The target was RsfS, a bacterial ribosomal silencing factor that keeps the two ribosomal subunits from joining. Its site combined β-strands, neighbouring loops and a helical stretch, and was rich in aliphatic and aromatic side chains. The binder was a nanobody.

Target sequence: MAADAATSSAKQAPEKDPGTSEELLARIVGFLEEEKAEELVQIDLRGRSQIADYMVVCSGRSTRQVTALAEKLSDTIKQDFGRFSKMEGKAQGDWVLLDTGDVVVHIFRPEVREFYQLEKMWLPGGTAELD

Starting nanobody: EVQLVESGGGVVQPGGSLRLSCAASGFTLRNYYMAWYRQAAGIERELIASINNKGRTSYVDSVKGRFTISRDNSENTMYLQMNSLRAEDTGLYYCARINAVTLLPEYWGQGTLVTVSS

A model of the two together, with the target as the first chain:
Amino acid sequence: MAADAATSSAKQAPEKDPGTSEELLARIVGFLEEEKAEELVQIDLRGRSQIADYMVVCSGRSTRQVTALAEKLSDTIKQDFGRFSKMEGKAQGDWVLLDTGDVVVHIFRPEVREFYQLEKMWLPGGTAELD
Amino acid sequence: EVQLVESGGGVVQPGGSLRLSCAASGFTLRNYYMAWYRQAAGIERELIASINNKGRTSYVDSVKGRFTISRDNSENTMYLQMNSLRAEDTGLYYCARINAVTLLPEYWGQGTLVTVSS
Repeated sequence: MAADAATSSAKQAPEKDPGTSEELLARIVGFLEEEKAEELVQIDLRGRSQIADYMVVCSGRSTRQVTALAEKLSDTIKQDFGRFSKMEGKAQGDWVLLDTGDVVVHIFRPEVREFYQLEKMWLPGGTAELD
Repeated sequence: EVQLVESGGGVVQPGGSLRLSCAASGFTLRNYYMAWYRQAAGIERELIASINNKGRTSYVDSVKGRFTISRDNSENTMYLQMNSLRAEDTGLYYCARINAVTLLPEYWGQGTLVTVSS
């Protein structure tokens, strides 16, 4: 078992680059597409809300998929950006909120998504697409 | 300033009814998702009913068929009609405004006490 004190002085690594909101958004969207999340919508909140810069809304086919998408995404964002995400709703799996700070992600079962119609609230007359 | 004021709580026998009101000021209630939560002693607040900005409602199973959430936009007031009350419905009832980005409560009233005693 290697020495303890000398190794500890070499452990001061800088924190990971948290990235821009746009870099974070691109990674989130790419991940969700790779993992076959359905009906993905991106909404630009800049100038419209102080909560986040972007909101992403998508659907999972089952409660298991909804929960798995949220957990894997949270891990991916921590690994790539050093960001810790706040997660709500995981235990039930009908809807999961993942708050990464600059981007808020909602993963819904379709029937819950239809109830909230969250993305339609933010769109001026239909589905918004981000740049 | 956003304010929510609950009223209508009281003491009622099992099987009885109460109607709670949530008067909103500082914002237009119809533009927001709104909800009722309740808190029994020693337990965290739990969502029991919600109404979205289009007037659609949702309920947890334990109150479905007994409670009805509604609103009167001209009075800027939300209501909870509670029928067939049970002892386990005893608690503080809070109305909340739901954040439109996170779908989590962002403003709360002070609560109104409902006691269902046998």

Initially, the nanobody's third binding loop, CDR3, placed Val101 and Leu103 against two largely hydrophobic patches, while CDR1 and CDR2 met the target between Phe115 and Met121. Numbering is sequential along each chain, and all mutations were in the binder. Every structure was computed, and every binding outcome reflects a prediction rather than a measurement.

## Round 1

Asn53→Ile in CDR2 was combined with Val101→Ile and Leu103→Met. Asn53 had grazed target Met121, Val101 had rested against target Leu45, Ile51, Val104 and Trp122, and Leu103 against target Trp95, His106, Phe108, Tyr116 and Leu118.

Predicted affinity was lower than for the starting nanobody, which remained the working design. No reliable binding geometry emerged, leaving the cause open.

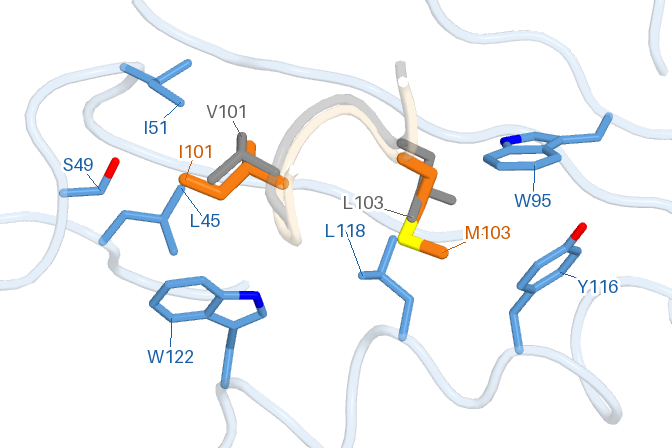
Val101→Ile and Leu103→Met are shown with old side chains gray, new ones orange, and target residues, including Ile51 and Trp95, blue. Dashes in these pictures mark polar contacts in a single prediction; a bond that most other predictions lack is treated as absent in the text.

## Round 2

Asn53→Asp and Leu103→Val changed the residue near target Met121 and the leucine among the target's aromatic rings.

The variant scored below the working design and could not be placed with confidence. Valine may have been too short for the aromatic patch, although the new charge could also have contributed.

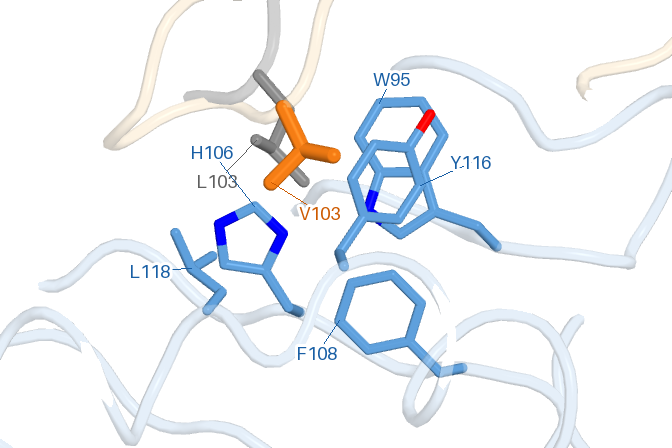
Leu103→Val is shown among target Trp95, His106, Phe108, Tyr116 and Leu118.

## Round 3

Ala100→Leu and Val101→Tyr enlarged adjacent CDR3 residues. Ala100 had touched target Met121, and the two had made backbone hydrogen bonds to target Trp122 and His106, respectively.

The modelled interaction got weaker, with no dependable pose. Tyrosine's large, polar ring possibly fitted poorly where valine had sat.

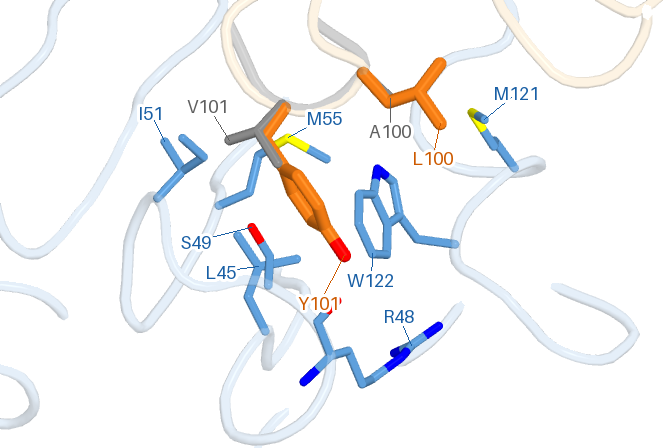
Ala100→Leu and Val101→Tyr are overlaid on the earlier design's pose, near target Ile51, Met121 and Trp122.

## Round 4

Ala100→Val altered the alanine beside target Met121, and Thr102→Met a CDR3 residue that had brushed target Ile51, Trp95, Leu97 and His106.

Predicted affinity was lower. The nanobody's placement became uncertain, so contacts offered no explanation.

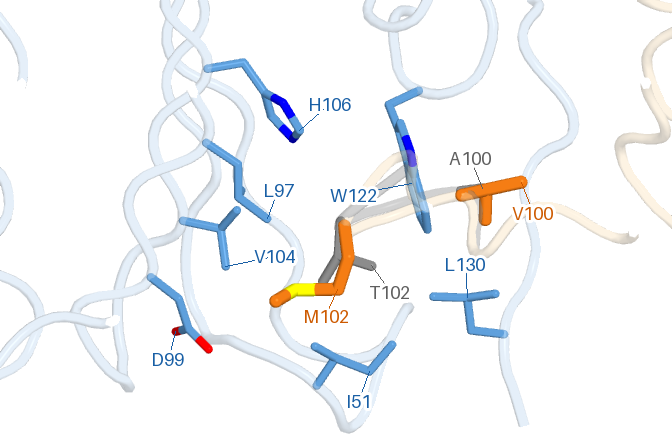
Ala100→Val and Thr102→Met appear with target Leu97, His106 and Trp122.

## Round 5

Asn31→Asp in CDR1 accompanied Val101→Ile. Asn31 had only skimmed target Met121, whereas Val101 had occupied the patch around target Ile51.

Predicted affinity was essentially unchanged, and the working design stayed. Asp31 had no lasting contact, while Ile101 reproduced valine's packing and backbone hydrogen bond. Isoleucine thus seemed tolerated, implicating the other mutations in round 1.

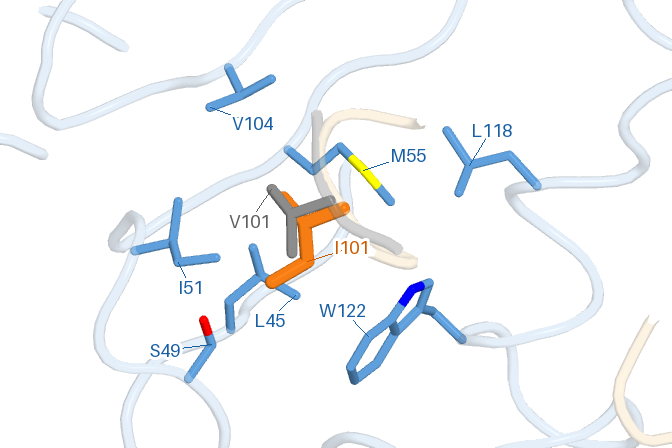
Val101→Ile is shown against target Leu45, Ile51, Val104 and Trp122.

## Round 6

Arg56→Val, Val101→Phe and Leu104→Glu came together. Arg56 in CDR2 had lain against target Gln117, Val101 in its hydrophobic patch, and Leu104 in CDR3 against target Leu97.

This combination scored below the working design and gave no trustworthy pose. Crowding by phenylalanine was plausible, as was a cost for putting charge at a nonpolar contact.

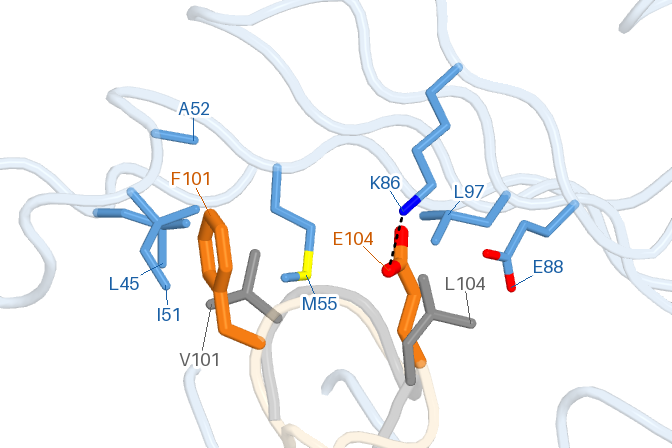
Val101→Phe and Leu104→Glu appear with target Ile51, Met55, Glu88 and Leu97.

## Round 7

Tyr33→Leu and Val101→Ala shortened two side chains. Tyr33 in CDR1 had contacted target Tyr116 and Met121, and Val101 the cluster around target Ile51.

The modelled interaction weakened, and the complex was poorly defined. Alanine may have left the cluster underfilled, but the mutations were not separated.

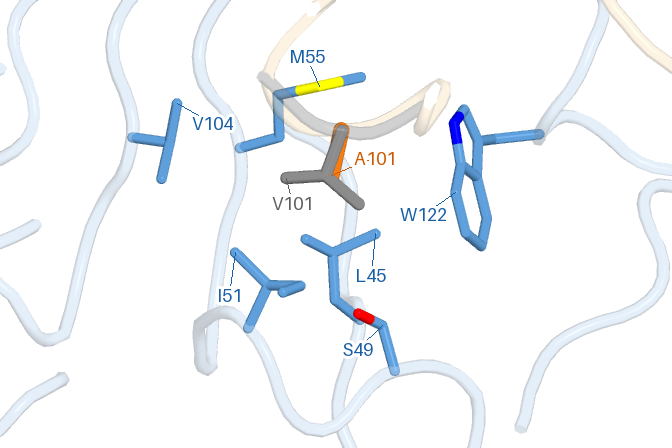
Val101→Ala is shown beside target Leu45, Ile51, Val104 and Trp122.

## Round 8

Asn52→Phe and Arg56→Ile made CDR2 more hydrophobic. Asn52 had lacked a consistent partner, and Arg56 had leaned on target Gln117.

Predicted affinity was far higher, and both mutations entered the working design. Phe52 settled against target Met121, Ile56 only grazed target Gln117, and binder Ser58 gained a hydrogen bond to that glutamine. Aromatic rings pair well with methionine, making the new packing a likely contributor, though replacing arginine may also have helped.

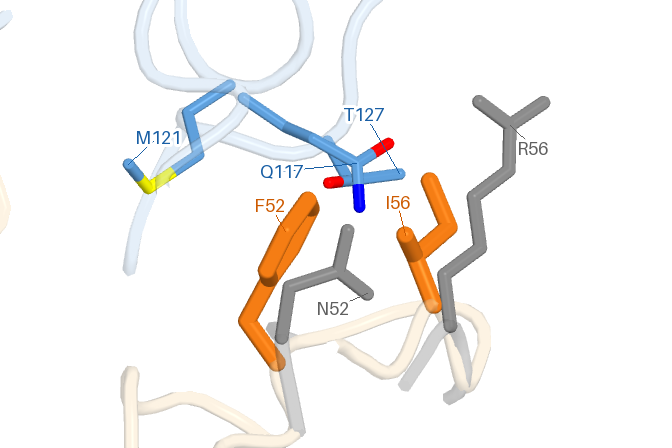
Asn52→Phe and Arg56→Ile appear near target Gln117, Met121 and Thr127, with the old binder overlaid on the new pose.

## Round 9

Tyr33→Leu was paired with Thr57→Gln in CDR2. Tyr33 had touched target Met121 and hydrogen-bonded to the backbone of target Tyr116, while Thr57's backbone had bonded to target Gln117.

The pair scored above the working design and was carried forward. Leu33 kept the methionine contact and Gln57 the backbone bond. Binder Ile56 now pressed against target Gln117 and Lys120, and binder Leu104 reached target Glu88. Closer packing elsewhere perhaps outweighed the lost tyrosine bond, and Val101→Ala became the likelier cause in round 7.

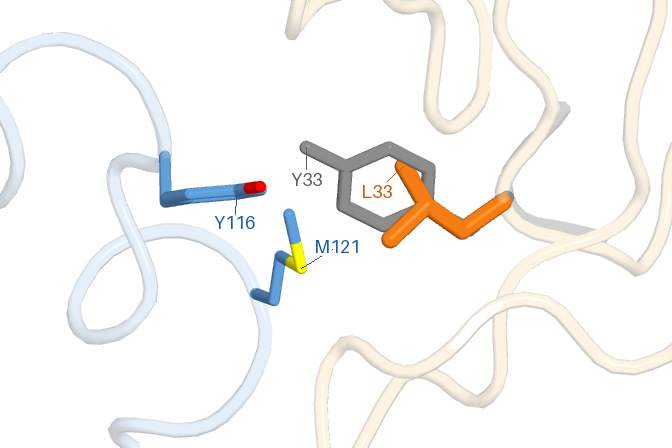
Tyr33→Leu is shown beside target Tyr116 and Met121.

## Round 10

Gly55→Asp and Ser58→Gly in CDR2 joined Val101→Leu. Gly55 had made no stable contact, Ser58 had hydrogen-bonded to target Gln117 and the Phe115 backbone, and Val101 had held its original patch.

The modelled interaction got stronger, and all three were adopted. Leu101 exchanged target Leu45 and Trp122 for Met55 and Leu130, keeping its other contacts. Asp55 and Gly58 touched the target only lightly. Along the target's C-terminal tail, binder Asn31 gained a hydrogen bond to Thr127 and binder Phe52 met Thr127 and Ala128, although binder Lys54 lost its salt bridge to Glu129. Better packing against the tail may have compensated for the lost polar bonds.

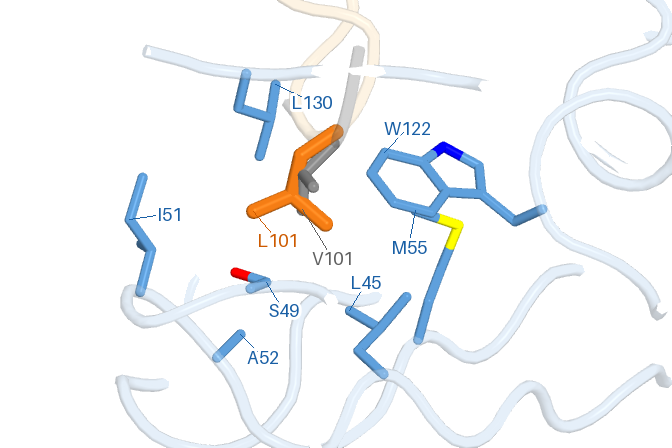
Val101→Leu is shown among target Ile51, Met55, Trp122 and Leu130.

## Round 11

Ala100→Arg and Leu104→Lys added positive charges to CDR3. Ala100 had adjoined target Trp122, and Leu104 had spanned target Glu88, Trp95 and Leu97.

Predicted affinity was lower. Arg100 added a hydrogen bond to the target's Met121 backbone, and Lys104 formed a salt bridge with target Glu88 but lost the other two partners. Binder Asn31 also lost its bond to target Thr127. The new polar contacts apparently did not repay these losses.

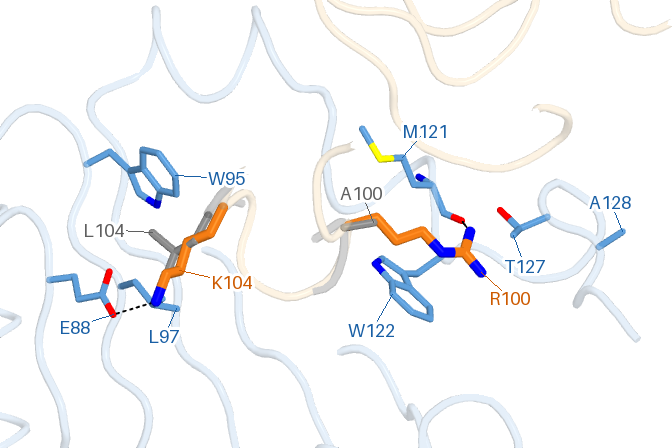
Ala100→Arg and Leu104→Lys appear with target Glu88, Trp95, Met121 and Trp122.

## Round 12

Gln57→Glu came with Arg97→Lys in CDR3. Gln57 had brushed target Phe115 and Gln117, and Arg97 had formed a salt bridge with target Asp131.

The variant scored below the working design. Those contacts persisted and binder Tyr32 reached target Leu130, but binder Phe52 and Ile56 parted from target Thr127 and Met121, respectively. Any harm may therefore have been indirect.

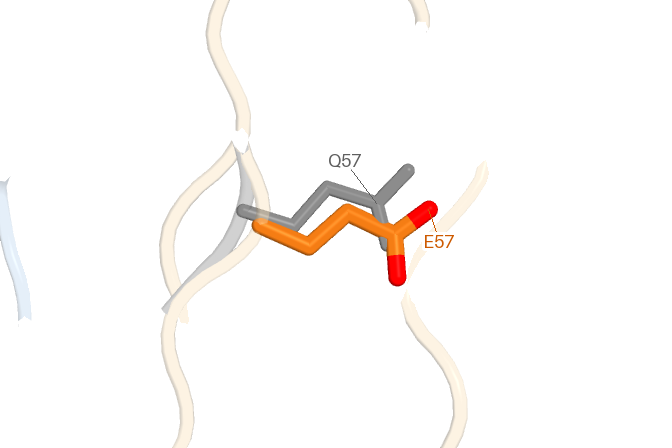
Gln57→Glu is shown with no target residue near enough to draw.

## Round 13

Arg30→Ile changed a CDR1 residue without a regular partner, and Ile56→Met one that had rested on target Gln117, Lys120 and Met121.

The modelled interaction became weaker. Met56 kept the same neighbours and Ile30 found none, while binder Tyr32 gained target Leu130 and binder Phe52 lost target Thr127. These shifts did not clearly explain the result.

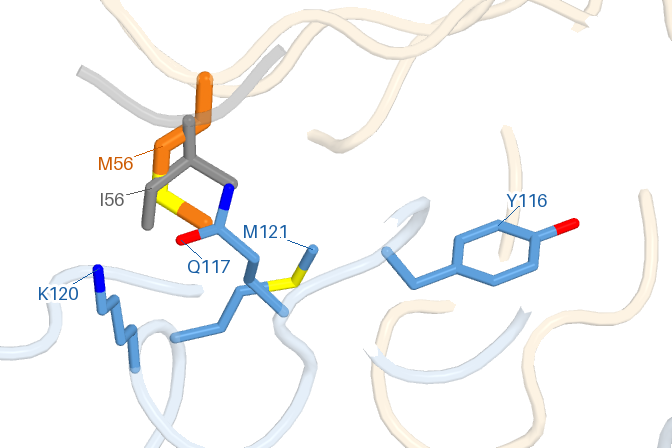
Ile56→Met is shown beside target Gln117, Lys120 and Met121.

## Round 14

Phe52→Tyr was combined with Ala100→Pro. Phe52 had covered target Met121, Thr127 and Ala128, and Ala100 had met target Trp122.

Predicted affinity came out lower. Tyr52 nevertheless added hydrogen bonds to target Thr127 and Ala128, and Pro100 added packing with target Ala128 and Leu130, while binder Asn31 lost its bond to target Thr127. Stripping water from the hydroxyl or stiffening CDR3 might have cost more than the contacts returned.

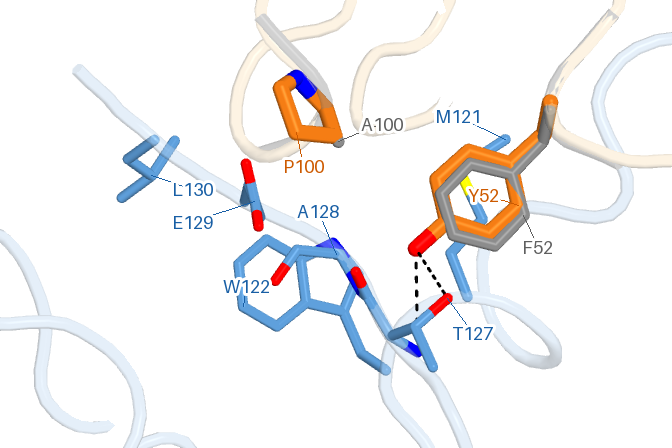
Phe52→Tyr and Ala100→Pro appear with target Trp122, Thr127, Ala128 and Leu130.

## Round 15

The mutations were Ile56→Asn, Thr102→Tyr and Leu103→Val. Ile56 had contacted target Gln117, Lys120 and Met121, Thr102 target Leu97, and Leu103 the aromatic patch.

The variant scored far below the working design. Tyr102 extended to target Asp99 and Val104, but Asn56 made only glancing contacts, Val103 no longer reached target Phe108, and binder Leu104 left target Glu88. Reduced hydrophobic packing in two loops probably contributed.

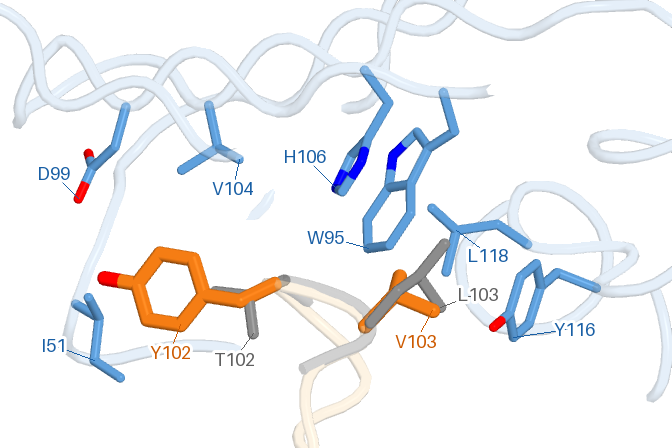
Thr102→Tyr and Leu103→Val appear with target Trp95, Asp99, Val104 and His106.

## Round 16

Tyr32→Phe and Thr102→Leu each removed a hydroxyl. Tyr32 in CDR1 had touched target Glu129 and hydrogen-bonded to target Asp131, while Thr102 had met target Leu97.

The modelled interaction stayed about as strong, and neither mutation was kept. Phe32 traded its hydrogen bond for contact with target Leu130, Leu102 added target Val104, and binder Leu104 lost target Trp95. Gains and losses seemingly cancelled.

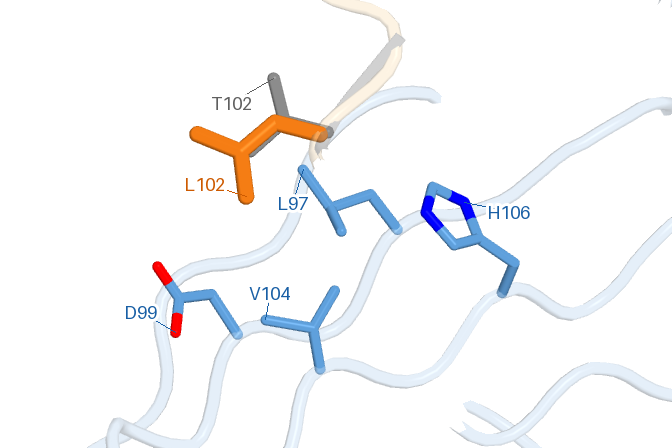
Thr102→Leu is shown near target Leu97, Asp99, Val104 and His106.

## Round 17

Ile56→Asn was paired with Gln57→Thr. Ile56 had lain across target Gln117, Lys120 and Met121, and Gln57 had skimmed target Phe115 and Gln117.

Predicted affinity was lower than for the working design. Both new residues made only faint contacts, although binder Tyr32 gained target Leu130. As in round 15, polar asparagine seemed unable to replace isoleucine's packing.

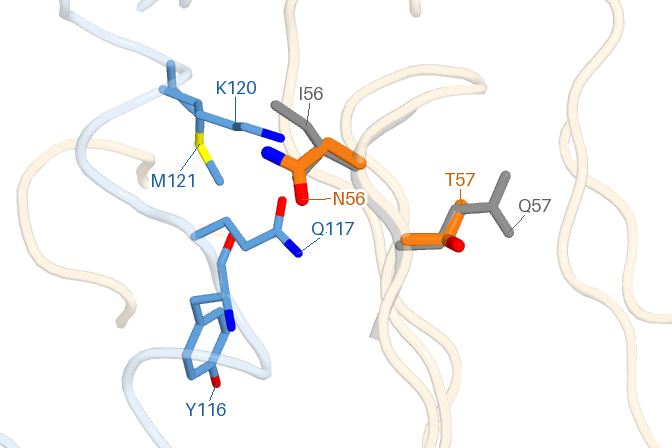
Ile56→Asn and Gln57→Thr appear with target Tyr116, Gln117, Lys120 and Met121.

## The final design and the target's preferences

The round 10 design was the best overall, with far higher predicted affinity than the start and a confidently modelled interface. It carried Tyr33→Leu, Asn52→Phe, Gly55→Asp, Arg56→Ile, Thr57→Gln, Ser58→Gly and Val101→Leu.

Final nanobody: EVQLVESGGGVVQPGGSLRLSCAASGFTLRNYLMAWYRQAAGIERELIASIFNKDIQGYVDSVKGRFTISRDNSENTMYLQMNSLRAEDTGLYYCARINALTLLPEYWGQGTLVTVSS

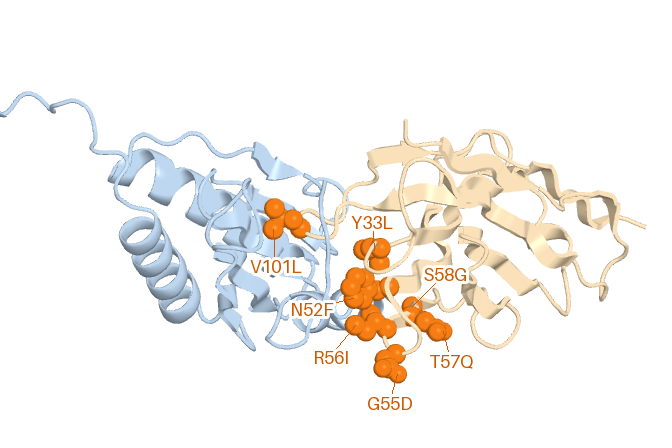
The final complex is shown with the target pale blue, the binder pale orange, and side chains differing from the start as orange spheres.

The predictions favored medium-sized aliphatic side chains in CDR3: Leu101 against target Ile51, Met55, Val104 and Leu130, Leu103 in the aromatic patch, and Leu104 over target Trp95 and Leu97. Backbone hydrogen bonds from binder positions 100 and 101 accompanied this packing. They also favored surrounding target Met121 with the binder's nonpolar Leu33, Phe52 and Ile56. Binder Leu47 and Ser50 covered target Phe115, while binder Asn31, Tyr32 and Arg97 supplied polar contacts to the target's tail.

Because mutations always came in groups, individual preferences remained inferences. On that basis, the predictions argued against alanine or aromatics at binder position 101, valine or methionine at 103, charge at 104, asparagine at 56, and the larger replacements tried for Ala100. Extra hydrogen bonds or salt bridges did not raise predicted affinity in the variants that introduced them through Tyr52, Arg100 or Lys104.